# Nanobody mutations against a Bacteroidota tetratricopeptide repeat protein

Target, a tetratricopeptide repeat protein from Bacteroidota: MNAADKYYLKAKDNYPYNLEEALEALDYGLSHDDAHAGLLVLQGRIYYRDLSRFEAARENFELALYHDPAYVHTYYEYVRLAIILDDFTRAEKLIGKALTVPGIDKSRIYYNEALMLEKQGAYSDAINSIKKAMLHCQDKNCHEFFTGELERLLAKNTQSKEDSNKSSVVVKYAG

Starting nanobody, numbered sequentially: QVQLQESGGGLVQPGGSLRLSCAASGTSLSFNDMGWYRQAPGKERELVASIEDFLDTNYAESVEGRFTISRDNVKNTLYLQMNSLKPEDTAMYYCRDLISNSWGQGTQVTVSS

Computed backbone of the complex, before any changes:
Amino acid sequence: MNAADKYYLKAKDNYPYNLEEALEALDYGLSHDDAHAGLLVLQGRIYYRDLSRFEAARENFELALYHDPAYVHTYYEYVRLAIILDDFTRAEKLIGKALTVPGIDKSRIYYNEALMLEKQGAYSDAINSIKKAMLHCQDKNCHEFFTGELERLLAKNTQSKEDSNKSSVVVKYAG
Amino acid sequence: QVQLQESGGGLVQPGGSLRLSCAASGTSLSFNDMGWYRQAPGKERELVASIEDFLDTNYAESVEGRFTISRDNVKNTLYLQMNSLKPEDTAMYYCRDLISNSWGQGTQVTVSS
Repeated sequence: MNAADKYYLKAKDNYPYNLEEALEALDYGLSHDDAHAGLLVLQGRIYYRDLSRFEAARENFELALYHDPAYVHTYYEYVRLAIILDDFTRAEKLIGKALTVPGIDKSRIYYNEALMLEKQGAYSDAINSIKKAMLHCQDKNCHEFFTGELERLLAKNTQSKEDSNKSSVVVKYAG
Repeated sequence: QVQLQESGGGLVQPGGSLRLSCAASGTSLSFNDMGWYRQAPGKERELVASIEDFLDTNYAESVEGRFTISRDNVKNTLYLQMNSLKPEDTAMYYCRDLISNSWGQGTQVTVSS
């Protein structure tokens, strides 16, 4: 195990409870290998989840993609960041790419697609993405989670249709 | 604007249980990473439990096996089930949206005979 891998494991062991020690390990690891995707992605995660440094996080994920486009964890984090920033063009591109990467957790990617679509009010499309996520579930807990998400999104979709129908009825009577 | 409101704190005897709730508005808990923190008198605020993505949970060593973090995305509410409470669990408990770095106002938990 090389020095960068050693510091990556040390950073993981300390995150999230010993944040200062995790960051120190990341600094040492990146001084040994500034192209290490694991170190870049973990640092990027800390930047957007713990430090509110969204642009710095994006830069780390872009570097990780450049150096190792097959590293699955880059996609899990960068899709989330893109959705947080309402960069839906980027999120869609990352989702499409992630689904072609060997070893990707498709349930995770389709779930993030559903959340992106829900944020845009596209509830019917979000429901379809949840169903795709469920097809890739490997255990009962995953199925139970997505069953709950499906129920929640179905309720939102029904309310959205009711609101639209009331608006249509009002327009008809007014016209 | 993210708003978080904790409830469910109180006075309880050692060995007892409490369930804390955190009602969220202005954000969807389905998307966000959420955590429970606590601050005892004279101590720094510390992470107690977090829930990330849809199934990834983390616990402080001092509460593992006794506390359970969960969420109800339909009600947009985060929970902390606290069992086998000890006097050292006495603290103000806060929920936090880790993405927006928003905090609730806190709910007091006091464990004393």

All structures and outcomes were computational predictions, not measurements.

## N to K at position 58 and L to R at position 98

Binder N58, in CDR2, had no stable contact, and L98, in CDR3, grazed target R49 and D50. The predicted verdict was greatly improved binding, and this design became the parent. K58 packed on target Y17 and made a backbone hydrogen bond with it. R98 formed a hydrogen bond to target Y15 and a salt bridge to D50. Both probably added anchors, although their contributions were not separated.

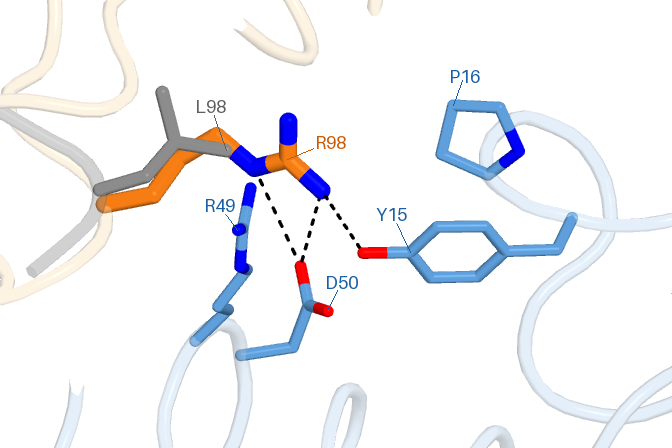
L to R at position 98 near target Y15, P16, R49 and D50, with the old side chain gray, the new one orange and the target blue. Dashes in these pictures mark polar contacts in a single prediction; the description keeps to bonds found in a majority of the models.

## S to I at position 50 and L to M at position 55

In CDR2, S50 lay at the margin of target P16 and Y17, while L55 packed on target C142 and F145. Following these mutations, the target was predicted to be bound about as well as by the parent, which was retained. I50 packed on target P16 and M55 kept leucine's partners, but lost polar contacts at binder E52 and D53 may have offset any gain.

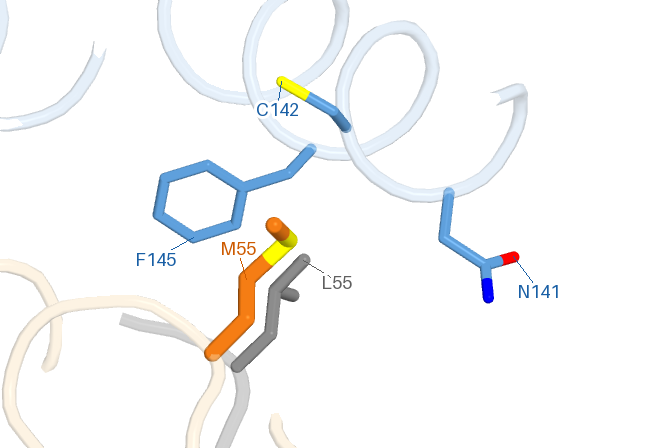
L to M at position 55, with target N141, C142 and F145.

## F to Q at position 31 and R to Q at position 98

F31, in CDR1, packed on target L115 and made a backbone hydrogen bond with R80. Binder R98 held target Y15 and D50. Predicted affinity fell sharply. Q31 kept both contacts and added a hydrogen bond to target E118, whereas Q98 only brushed target R49. The lost salt bridge was a plausible, but not isolated, cause.

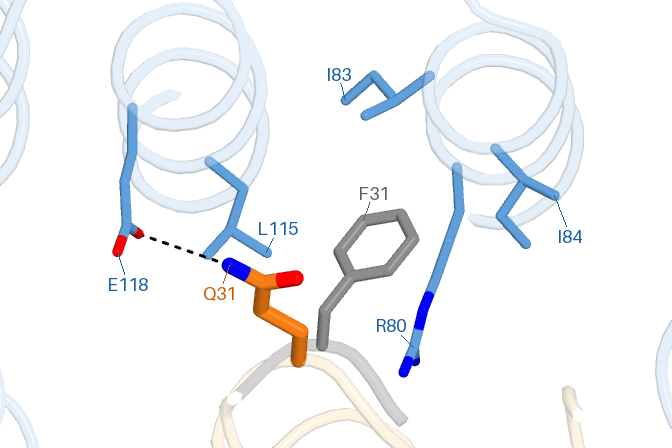
F to Q at position 31, with target R80, L115 and E118.

## D to E at position 53 and L to K at position 55

D53, in CDR2, formed salt bridges with target R45, R49 and R108, and L55 rested on target C142 and F145. The computed verdict was reduced binding. E53 lost the bridge to target R45, and K55 left F145. A longer acid may have fitted the arginines poorly, and lysine was probably ill suited to the hydrophobic patch.

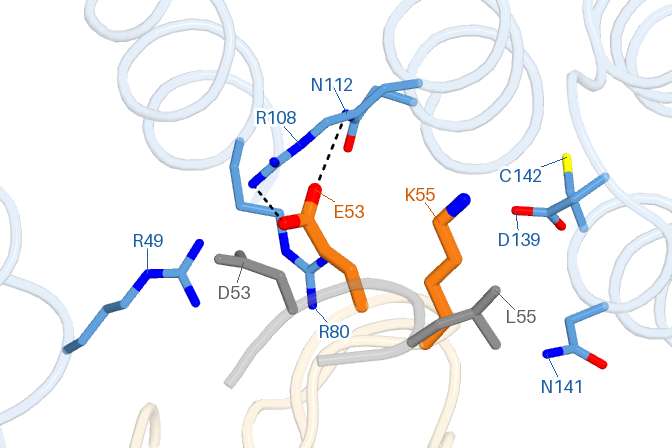
D to E at position 53 and L to K at position 55, with target R49, R108 and C142.

## S to K at position 30 and D to Q at position 53

S30, in CDR1, hydrogen-bonded to target E149 and R152, while D53 paired with the target arginines. With both replaced, the target was expected to be bound far less well. K30 bridged to target E118 but approached the like charges of R152 and K156. Neutral Q53 merely packed on target R80. Repulsion and lost charge pairing could both have contributed.

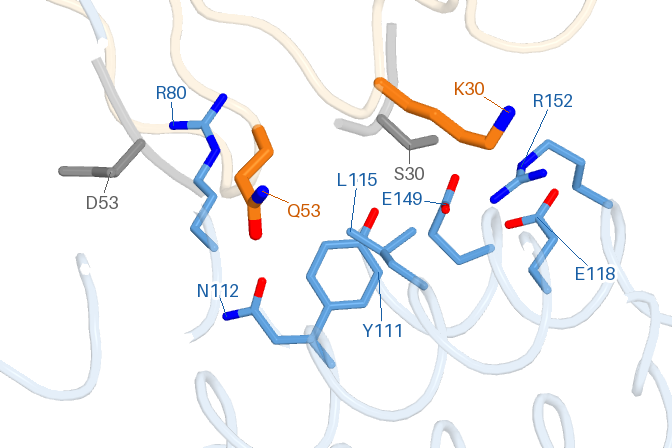
S to K at position 30 and D to Q at position 53, with target R80, E118 and R152.

## D to P at position 33

D33, in CDR1, packed on target R49 and formed salt bridges with R49 and R80. Modelled affinity improved, and the design became the parent. P33 kept only the packing, so the contacts did not explain the gain. Proline may have stiffened the loop in a favorable shape.

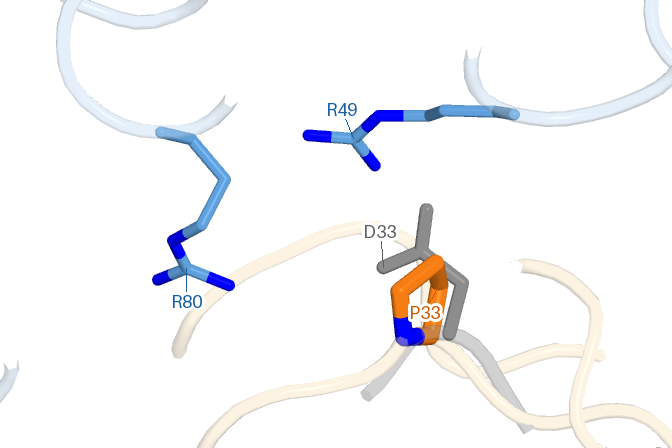
D to P at position 33, with target R49 and R80.

## Y to F at position 59 and R to W at position 98

Y59, in CDR2, made a backbone hydrogen bond with target Y17, and R98 engaged target Y15 and D50. The predicted verdict was much weaker binding, so the parent stood. F59 scarcely reached target Y17, and W98 lay against target P16 and R49. Aromatic packing apparently could not replace the polar bonds lost.

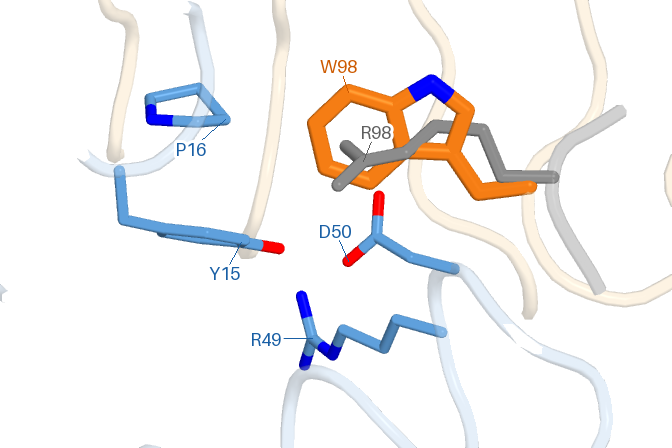
R to W at position 98, with target Y15, P16, R49 and D50.

## F to I at position 31 and F to P at position 54

Binder F31 packed on target L115, E118 and K119, and binder F54, in CDR2, on target Y111, F145 and F146. Following these mutations, the target was predicted to be bound better, and both were carried forward. I31 packed on target I83, L115 and K119, keeping the backbone bond with R80. P54 retained target Y111 and F145. Compact side chains may have fitted these helices better, although neither mutation was tested alone.

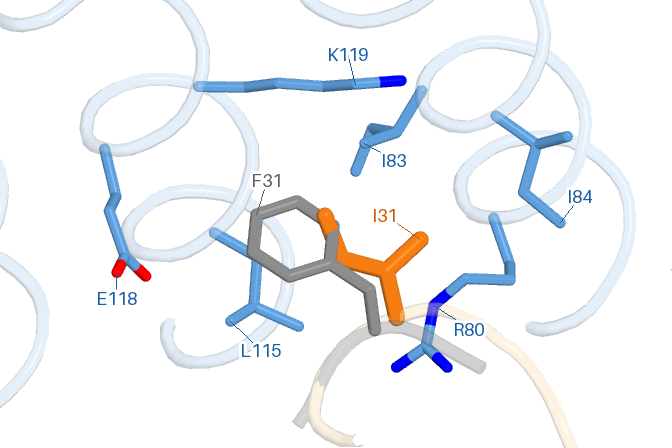
F to I at position 31, with target R80, I83, L115 and K119.

## I to Y at position 31

Binder I31 sat against target I83, L115 and K119. Computed affinity worsened. Y31 gained a hydrogen bond to target E118 but lost I83, suggesting that close aliphatic packing mattered more here than an extra polar contact.

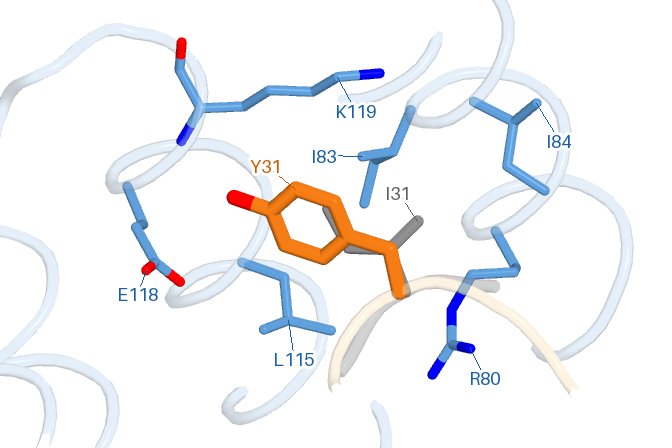
I to Y at position 31, with target I83, L115, E118 and K119.

## E to K at position 52 and R to N at position 96

E52, in CDR2, formed salt bridges with target R45 and R49, while R96, in CDR3, hardly contacted target D50. The verdict was a large predicted loss of binding. The nanobody could not be placed reliably, so its new contacts were unknown. A positive charge facing the arginines was a likely cause, though position 96 may have contributed.

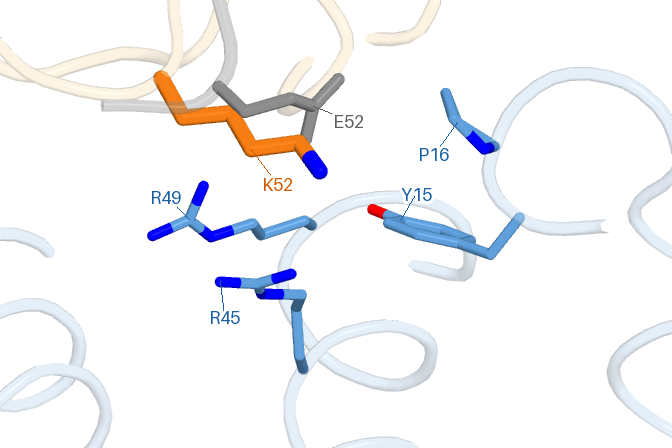
E to K at position 52, with target R45 and R49.

## P to E at position 54 and I to V at position 99

Binder P54 packed on target Y111 and F145, and I99, in CDR3, on target Y48, F54 and I84. The mutated design was expected to bind about as well as the parent, which was kept. E54 preserved the packing and added a salt bridge to target R80, while the shorter V99 lost target Y48. These effects may have cancelled.

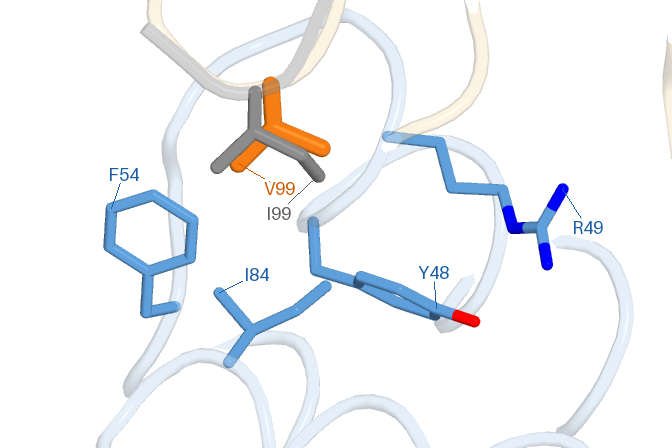
I to V at position 99, with target Y48, F54 and I84.

## S to V at position 30

In this parent, S30 hydrogen-bonded to target R152. Predicted affinity was essentially maintained, and the mutation was not adopted. V30 packed on target L115 and R152, apparently compensating for the missing bond.

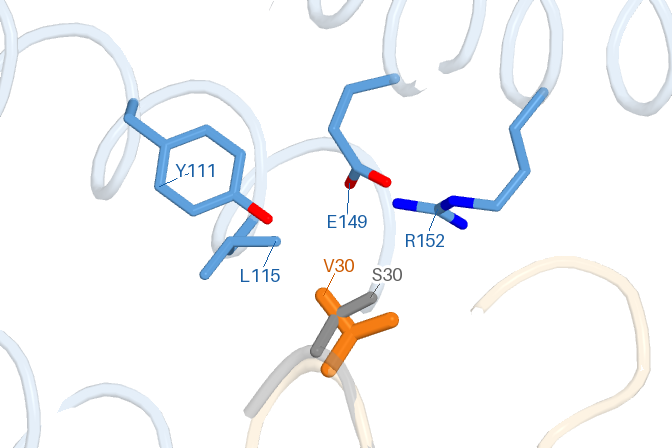
S to V at position 30, with target L115 and R152.

## S to E at position 30

The same serine, bonded to target R152, was replaced by an acid. The computed verdict was little change in binding, and serine stayed. E30 formed a salt bridge with target R152 but lay near E118, so repulsion may have balanced attraction.

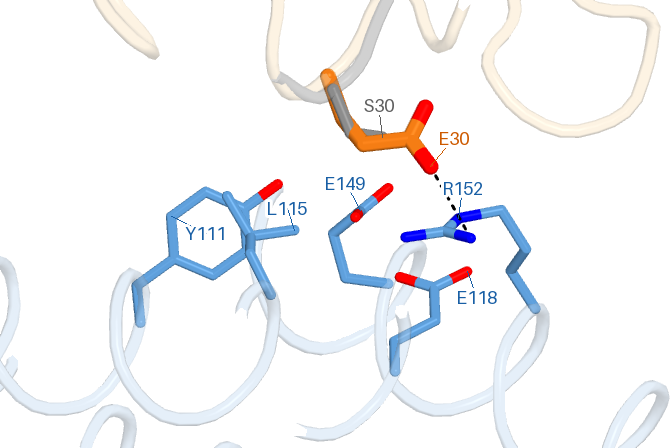
S to E at position 30, with target E118 and R152.

## S to Y at position 50 and R to S at position 96

Binder S50 and R96 only skimmed target P16 and D50, respectively. Following their replacement, the target was predicted to be bound far worse. Y50 hydrogen-bonded to target R49, S96 made no lasting contact, and binder E52 and D53 each lost an arginine interaction. Tyrosine may have crowded them, or R96 may have had a structural role.

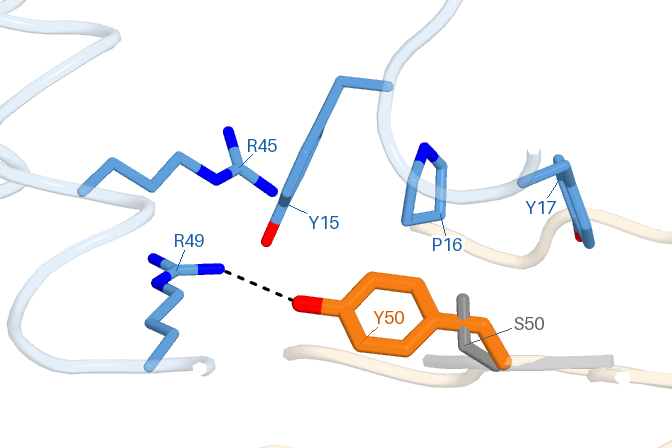
S to Y at position 50, with target P16, R45 and R49.

## E to V at position 52 and P to Y at position 54

Binder E52 paired with target R45 and R49, and P54 lay on target Y111 and F145. Modelled affinity declined. Y54 packed more broadly and hydrogen-bonded to target S107, but V52 could not form salt bridges, and binder D53 lost its own to target R45 and R49. The added packing probably failed to compensate.

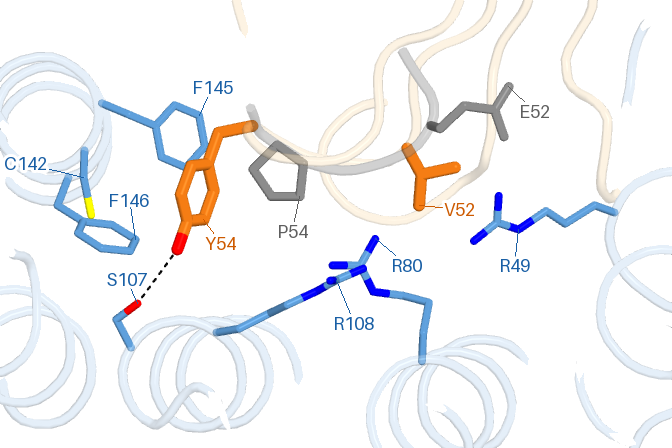
E to V at position 52 and P to Y at position 54, with target R49, S107 and F145.

## I to D at position 31 and D to Y at position 53

Binder I31 packed on target I83, L115 and K119, while D53 bridged to target R45, R49 and R108. The predicted verdict was greatly reduced binding. D31 gained a salt bridge to target R80 but left I83 and K119, and Y53 only packed on target R108. Each site had probably lost the chemistry that suited it.

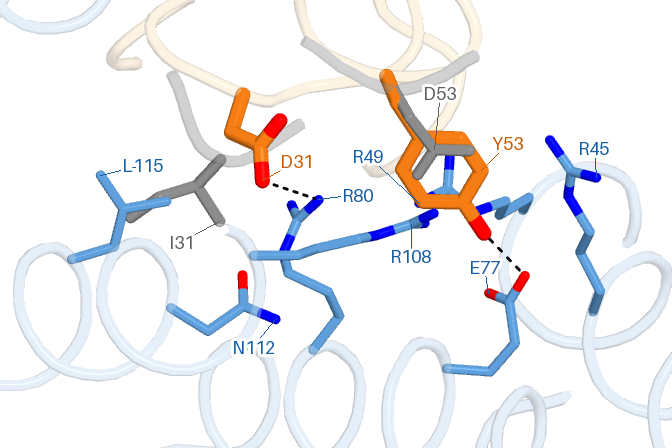
I to D at position 31 and D to Y at position 53, with target R45, R49, R80 and R108.

## Y to F at position 59

Binder Y59 made a backbone hydrogen bond with target Y17. After this mutation alone, the target was expected to be bound about as well as by the parent, which remained. F59 made little contact, so the bond appeared dispensable. This implicated tryptophan at position 98 in the earlier paired loss, although that design had a different parent.

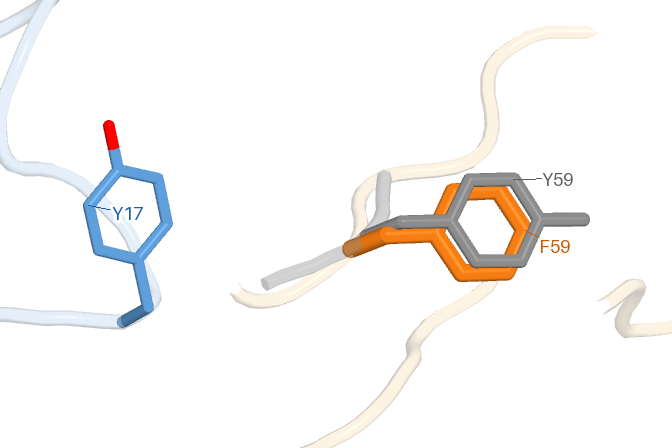
Y to F at position 59, with target Y17.

## E to D at position 52

Binder E52 bridged to target R45 and R49 and also made a backbone hydrogen bond with R49. Predicted affinity worsened, and glutamate was retained. D52 kept both bridges but lost the backbone bond, and binder D53 lost target R45. Side-chain length therefore seemed to matter as well as charge.

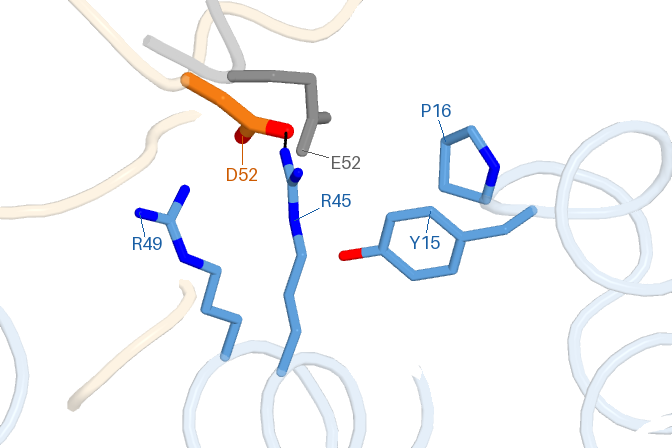
E to D at position 52, with target R45 and R49.

## The best design and what the predictions favored

The best design carried I31, P33, P54, K58 and R98. It had a confidently modelled interface and was predicted to bind far better than the starting nanobody.

Final sequence: QVQLQESGGGLVQPGGSLRLSCAASGTSLSINPMGWYRQAPGKERELVASIEDPLDTKYAESVEGRFTISRDNVKNTLYLQMNSLKPEDTAMYYCRDRISNSWGQGTQVTVSS

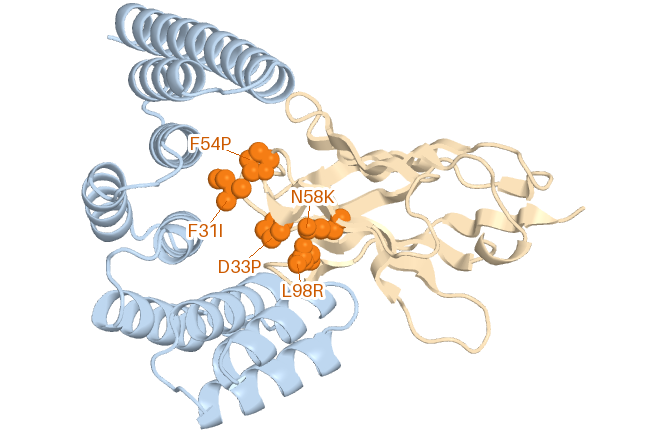
The final complex, with the target pale blue, the binder pale orange and the mutated side chains as orange spheres.

The predictions favored binder E52 and D53 against the target's basic cluster of R45, R49 and R108, and binder R98 against target Y15 and D50. They also favored binder P33 on target R49, and the best design placed K58 beside target P16 and Y17.

Hydrophobic packing surrounded these charges: binder I31 on target I83 and L115, binder P54 and L55 around target F145, and binder I99 on target Y48, F54 and I84. Position 30 tolerated serine, valine or glutamate, and position 59 tolerated phenylalanine.

The predictions argued against shortening the acid at position 52 or placing tyrosine at 31. Less certainly, because the mutations were paired, they disfavored removing the charge at 52, altering D53, replacing R96 or R98, and introducing tyrosine at 50 or lysine at 30 or 55.